Biochemist: The target is a STAS/SEC14 domain-containing protein from Bacteroidota.

Target sequence: MSTLKSNYIILKEHHLIIECHSGNLDLESYITFIKSMVLDPLFSTNMNYLIDLSHVVITASIDDITKYNAFSEENFKAERKRRVALVTNSPNQMVFATLFKNSNTQKLKEVEIFSTKERALAWLNNNIDKEEIFDILAHLQESYQNK

Starting binder sequence: ERERLTREFRRVMREYERRDLSGFPDARALEFLFRDIQRLFDRGNYKLAVRLLKTLIDIIEGALE

A model of the two together, with the target as the first chain:
């Protein structure tokens, strides 16, 4: 349907990266996004992630998962335990996210799937005000939707 | 060992094929993912293929509880 649109913010004081995406999620588009994000001076490989997938259409394959895992291991090895929270809304998103979680080969990386941002934030064990996070997500979504 | 993983994959595949997917919201997507898992197995990625096929069964069982 539509090309993947992505936005992110790095909250360095909270060791958290928030990503939001909409449109078709395929391997090439996601890798392009990652390559852009890692050039941000605030980026670090030891960050936790809240990744909002609730607005994407999954077009990536399981084969793409293995390619992404190899790319991630080669380029983004974590030195400390990090958590990746995936927020999903539809069964298709949840199935794909669960397969992604169970394909993980990095021992220091922990992946979990949530149906709400609130539960994802709780699992990430951060001290960010929930109202602040929701405001941030609204801004990120408004930003890429206005393009 | 390869022989044990092949027996395990075939056992899990038989369990998957017995599931009634008509109640799952997007059964066609599950069929696509199942074929992808079979390709992983055919390419020699036996442990991952078995793990992901078991994951698929668990997802289906969770949805039908």
């Amino acid at each position: 349907m539509s090309t993947l649109k992505s936005n992110y913010i790095i909250l360095k004081e909270h060791h958290l990266i928030i990503e939001c995406h909409s449109g078709n999620l395929d391997l090439e588009s996601y890798i392009t996004f990652i390559k852009s994000m890692v050039l941000d001076p605030l980026f670090s490989t030891n960050m936790n992630y809240l990744i909002d997938l609730s607005h994407v259409v999954i077009t990536a394959s399981i084969d793409d998962i293995t390619k992404y895992n190899a790319f991630s291991e080669e380029n983004f090895k974590a030195e400390r335990k990090r958590r990746v929270a995936l927020v999903t809304n539809s069964p298709n998103q949840m199935v794909f996210a669960t397969l992604f979680k169970n394909s993980n080969t990095q021992k220091l990386k922990e992946v979990e799937i949530f149906s709400t941002k609130e539960r994802a934030l709780a699992w990430l064990n951060n001290n960010i005000d929930k109202e602040e996070i929701f405001d941030i997500l609204a801004h990120l979504q408004e930003s890429y939707q206005n393009k | 060992e390869r022989e044990r993983l092949t027996r395990e994959f075939r056992r899990v595949m038989r369990e998957y094929e017995r599931r009634d997917l008509s109640g799952f919201p997007d059964a066609r997507a599950l069929e696509f993912l199942f074929r992808d898992i079979q390709r992983l197995f055919d390419r020699g990625n036996y442990k991952l293929a078995v793990r992901l096929l078991k994951t698929l069964i668990d997802i289906i069982e969770g949805a039908l509880e």

Structural biologist: All structures and binding outcomes here are computed, and none has been measured experimentally.

Biochemist: What do R43L in the binder's second helix and R51K in its third do?

Structural biologist: Predicted binding is reduced. Neither this variant nor the start docks convincingly, so contacts can't explain why. The start remains the running best.

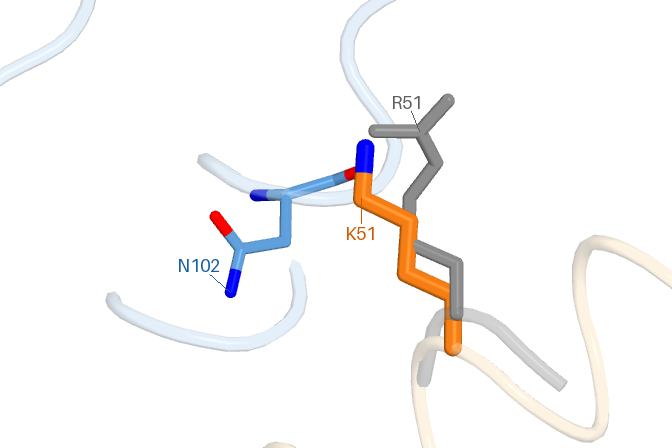
R51K near target Asn102, with the old side chain gray, the new one orange and target residues blue. Dashes in these pictures mark polar contacts in a single prediction; the text follows the consensus of the predictions, so the two can differ.

Biochemist: And L33E, in the second helix?

Structural biologist: The modelled interaction gets stronger, making this the running best. A credible pose emerges, with Glu33 against target Ile62 and Leu99. Its methylene groups can pack there, but why it beats leucine beside nonpolar residues is unclear.

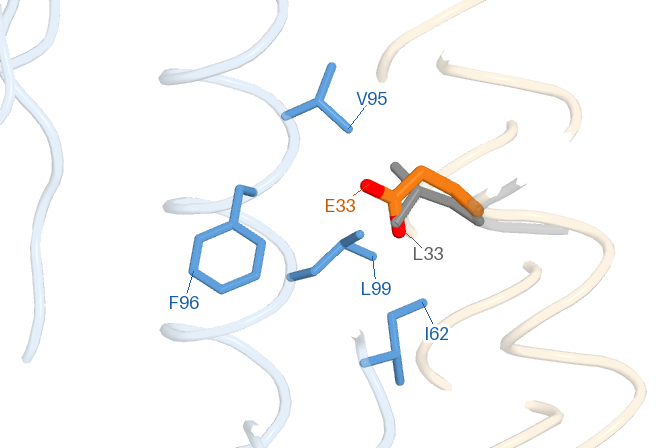
L33E with target Ile62, Val95, Phe96 and Leu99.

Biochemist: What about E33D with L52V, in the third helix?

Structural biologist: Predicted affinity is far lower, so both are dropped. Glu33 had reached target Ile62 and Leu99, while Leu52 lay against target Leu99, Asn102 and Ser103. Now there is no reliable pose. Both replacements are shorter and may fail to span the gap.

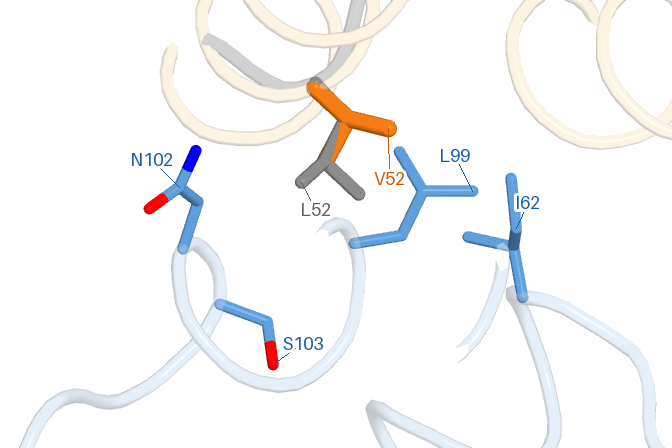
L52V laid onto the earlier pose, with target Ile62, Leu99, Asn102 and Ser103.

Biochemist: How does F24W fare, in the loop before the second helix?

Structural biologist: Predicted binding is essentially unchanged, and Phe24 stays. It only grazes target Val95, whereas tryptophan rests on both Pro91 and Val95. That extra contact apparently adds little.

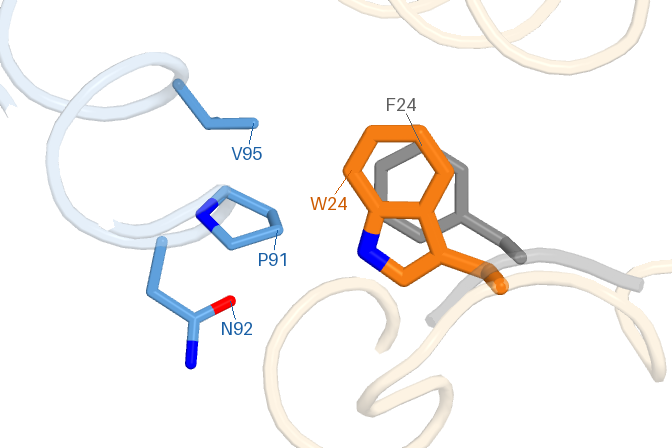
F24W with target Pro91, Asn92 and Val95.

Biochemist: And E33F?

Structural biologist: Predicted affinity is higher, and this becomes the running best. Phe33 keeps glutamate's contacts with target Ile62 and Leu99 and adds Val95 and Phe96. The ring probably fills this hydrophobic patch better, without a charge to bury. Binder Asp26, Ala29 and Leu52 also pick up target Pro91, Asn92 and Ile62, respectively.

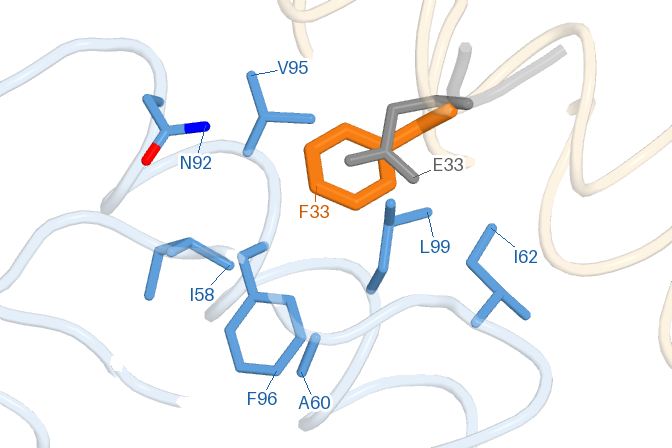
E33F with target residues including Ile62, Val95, Phe96 and Leu99.

Biochemist: What happens with L52F and L56H, both in the third helix?

Structural biologist: The modelled interaction gets much weaker, and neither is kept. Both leucines had touched target Leu99, with Leu52 also meeting Ile62 and Asn102. The variant has no dependable pose. The rings may crowd the interface, or histidine may be too polar.

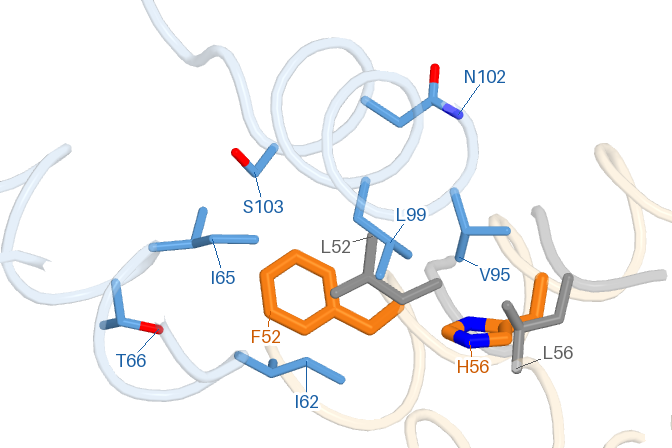
L52F and L56H with target residues including Ile62, Leu99 and Asn102.

Biochemist: And D36S in the second helix, with T55V in the third?

Structural biologist: The predicted effect is positive, and both join the running best. Ser36 retains aspartate's hydrogen bond to the backbone of target Ile62 but leaves Ser61. Thr55 had touched target Thr98 and Leu99 and hydrogen-bonded to Asn102; Val55 simply packs against Leu99 and Asn102. Binder Arg51 gains a hydrogen bond to Asn102's backbone, while Leu52 loses target Ile62 and Leu56 loses Leu99. Removing a charge near target Asp63 could help, as could a nonpolar side chain beside Leu99.

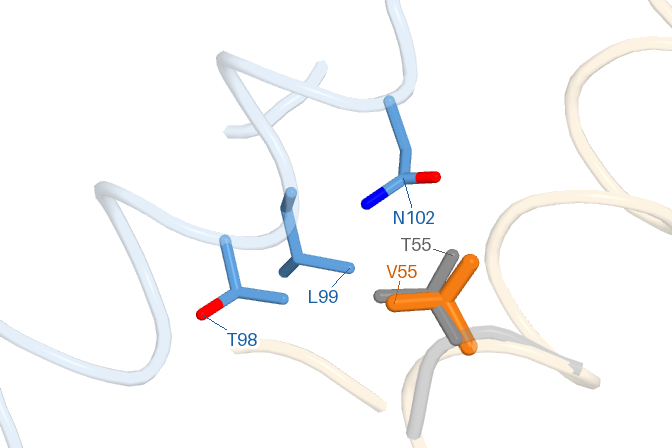
T55V with target Thr98, Leu99 and Asn102.

Biochemist: What about A29G in the second helix, together with L56F?

Structural biologist: Predicted binding is sharply reduced, so the running best stands. Ala29 had rested on target Asn92, and Leu56 had just brushed Val95. The docking is now uncertain. Glycine may loosen the helix, or phenylalanine may be too bulky.

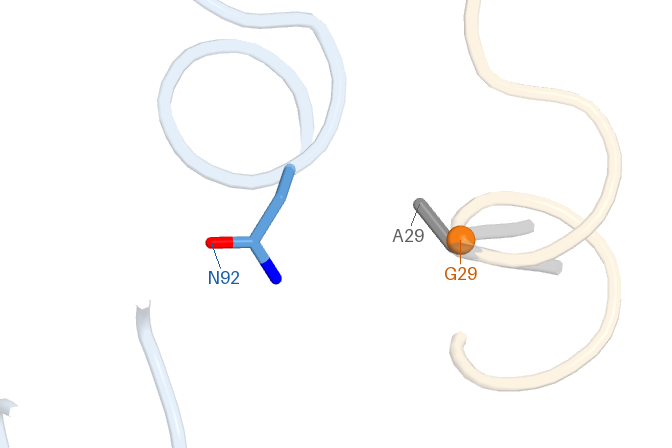
A29G laid onto the earlier pose, with target Asn92.

Biochemist: And L52F with L56Q?

Structural biologist: The predicted effect is strongly negative, and both are discarded. Leu52's packing against target Leu99 and Asn102 gives way to an unreliable pose. Both L52F variants fare badly, suggesting the ring fits poorly, but each also replaces Leu56, so the cause stays open.

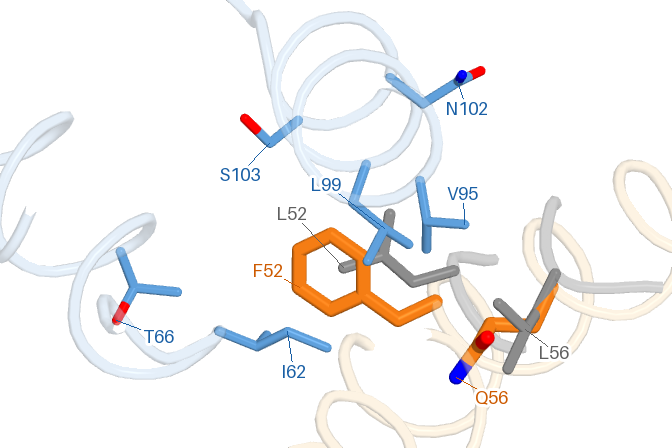
L52F and L56Q with target residues including Val95, Leu99 and Asn102.

Biochemist: What do D20G in the loop and F32S in the second helix do?

Structural biologist: Predicted binding is improved, and both are carried forward. Position 20 has no lasting target contact either way, and Ser32 gives up phenylalanine's contact with target Ala60. However, binder Ser36 now hydrogen-bonds to target Asp63, and Arg39 and Leu40 pack against it, while Phe24, Asp26 and Ala29 lose packing around target Pro91, Asn92 and Val95. The helix may settle toward Asp63, though neither mutation can be credited alone.

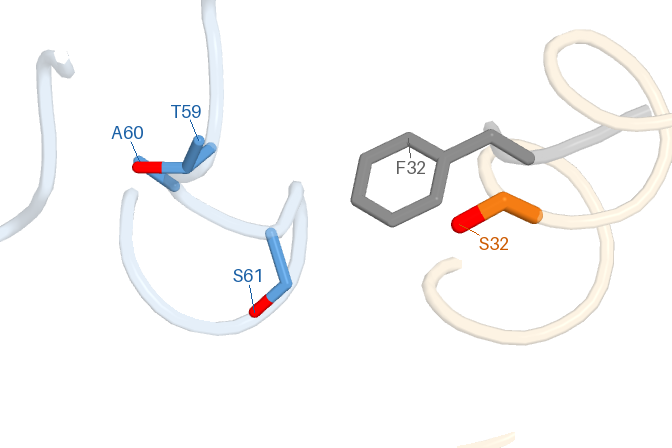
F32S with target Thr59, Ala60 and Ser61.

Biochemist: How about F24K with F33T?

Structural biologist: Predicted affinity is much lower, and neither stays. Lys24 loses a faint contact with target Pro91. The pose shifts, and Thr33 leaves target Ile62, Val95 and Phe96, touching Thr98 and Leu99 and hydrogen-bonding to Asn102. Binder Ser36, Leu40 and Arg43 lose contacts with target Asp63. Threonine is plausibly too small to anchor the helix.

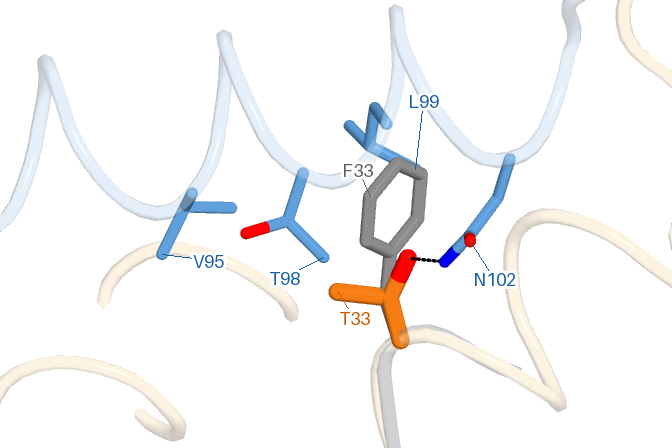
F33T, with the old binder laid onto the new pose, beside target Val95, Thr98, Leu99 and Asn102.

Biochemist: And S36T with L40I, both in the second helix?

Structural biologist: The modelled interaction gets far weaker, so both are dropped. Ser36 had touched target Ile62 and hydrogen-bonded to Asp63, and Leu40 had met Asp63 and Thr66. No convincing pose remains. Both replacements branch right beside the backbone, which may crowd a close fit or strain the helix.

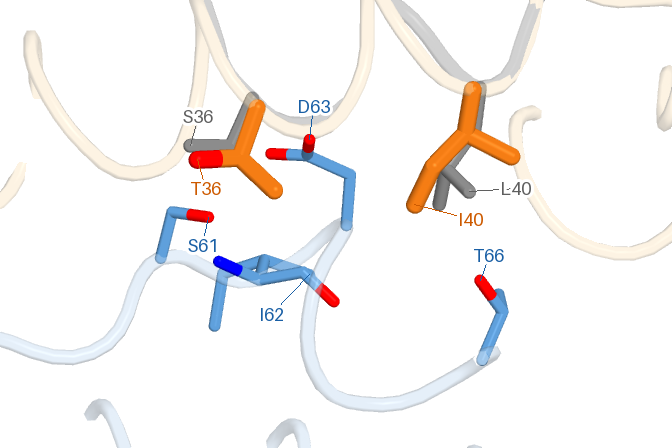
S36T and L40I laid onto the earlier pose, with target Ser61, Ile62, Asp63 and Thr66.

Biochemist: What comes of F24Y with A29L?

Structural biologist: The modelled interaction gets stronger, giving a new running best. Tyr24, like phenylalanine, only skims target Pro91. Ala29 had hardly reached target Asn92, whereas Leu29 packs against it and Ile58. Binder Asp26 also packs on Asn92 and hydrogen-bonds to it, including through backbone. Leucine's reach is a plausible explanation, but it isn't tested alone.

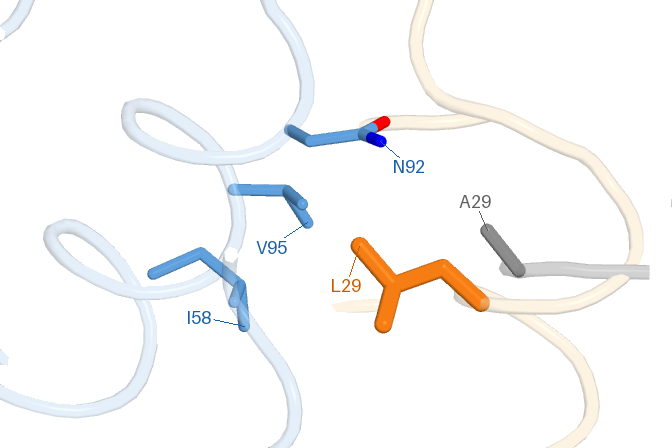
A29L with target Ile58, Asn92 and Val95.

Biochemist: And F33Y with R51K?

Structural biologist: Predicted binding is greatly reduced, and the running best holds. Tyr33 keeps target Ile62, Val95 and Leu99 but loses Ala60 and Phe96. Lys51 preserves arginine's hydrogen bond to the backbone of target Asn102 and adds packing there. Binder Pro25 leaves target Val95, and the backbone hydrogen bonds from binder Asp26 to Asn92 and Ser36 to Ile62 disappear. The lost contacts cast more suspicion on tyrosine.

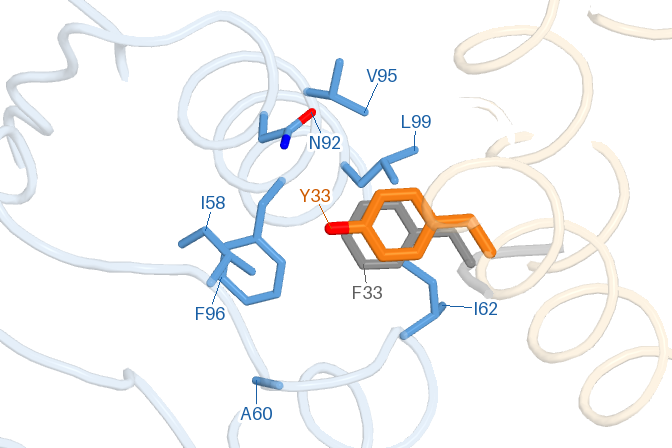
F33Y with target residues including Ala60, Ile62, Val95, Phe96 and Leu99.

Biochemist: What about F33H with S36R?

Structural biologist: Predicted affinity is far lower, and neither is adopted. Phe33's hydrophobic packing and Ser36's hydrogen bonds to target Ile62 and Asp63 give way to uncertain docking. Histidine is smaller and more polar than phenylalanine, and arginine may not fit serine's space, even with Asp63 nearby.

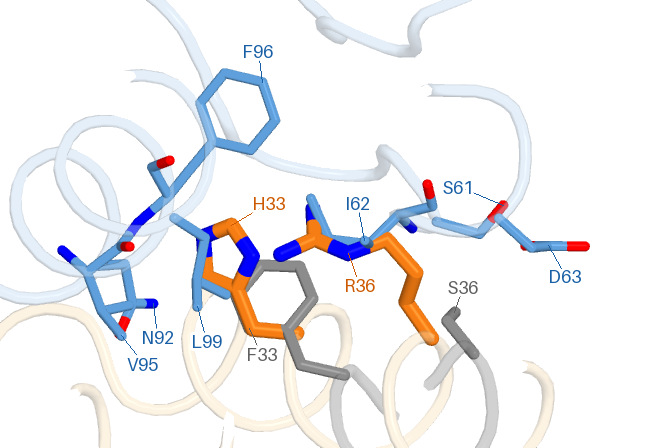
F33H and S36R laid onto the earlier pose, with target residues including Ile62, Asp63, Phe96 and Leu99.

Biochemist: And F33Y alone?

Structural biologist: The predicted effect is strongly negative, so Phe33 stays. Tyrosine again loses target Ala60 and Phe96, the same backbone hydrogen bonds vanish, and binder Pro25 leaves target Pro91. This mutation is therefore enough for a large predicted loss without R51K. Its hydroxyl probably finds no room or partner in the patch.

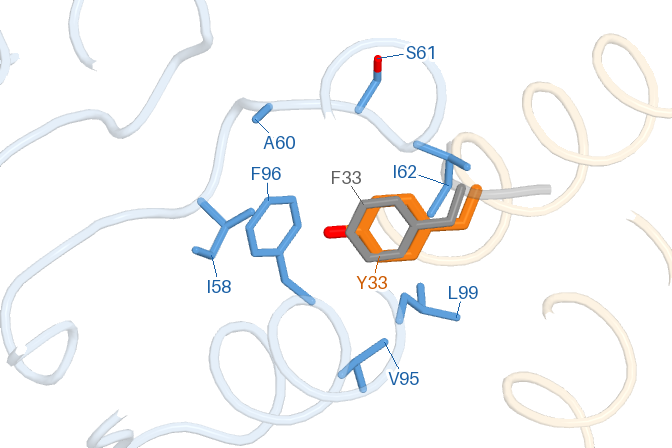
F33Y with target residues including Ala60, Ile62, Val95, Phe96 and Leu99.

Biochemist: Which design is best overall?

Structural biologist: The one carrying D20G, F24Y, A29L, F32S, L33F, D36S and T55V. Its predicted binding is greatly improved over the start, and its interface is modelled with confidence.

Final binder sequence: ERERLTREFRRVMREYERRGLSGYPDARLLESFFRSIQRLFDRGNYKLAVRLLKVLIDIIEGALE

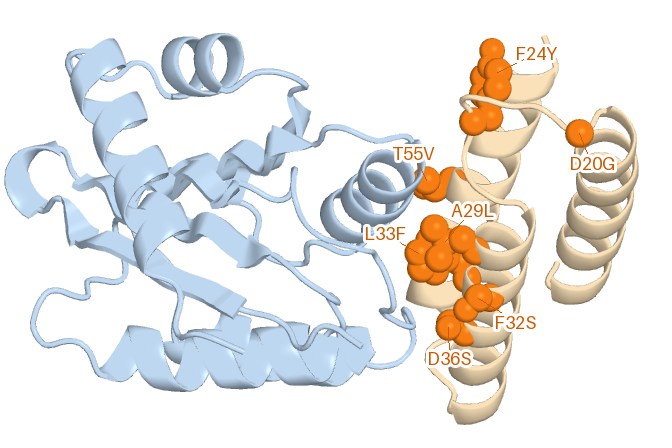
The whole final complex, with the target pale blue, the binder pale orange and side chains that differ from the start as orange spheres.

Biochemist: So what does this target want from a binder?

Structural biologist: The predictions favor a hydrophobic core edged with hydrogen bonds. The clearest preference is phenylalanine at binder position 33, against target Ala60, Ile62, Val95, Phe96 and Leu99. Around it, the favored design uses nonpolar side chains: Leu29 on target Ile58 and Asn92, Leu40 on Ile65, Leu52 and Val55 on Leu99 and Asn102, and Pro25, Leu30 and Ile59 on Val95.

At the edges, the binder's small Ser36 hydrogen-bonds to target Asp63 and the Ile62 backbone, and its Arg39 forms a salt bridge with Asp63. Binder Asp26 hydrogen-bonds to target Asn92, and Arg51 to the Asn102 backbone.

The predictions argue against tyrosine at binder position 33, and show no clear gain from tryptophan at 24. More tentatively, because these come only in pairs, they disfavor short or polar replacements for Phe33, glycine at 29, threonine or arginine at 36, isoleucine at 40, and replacing the leucines at 52 and 56.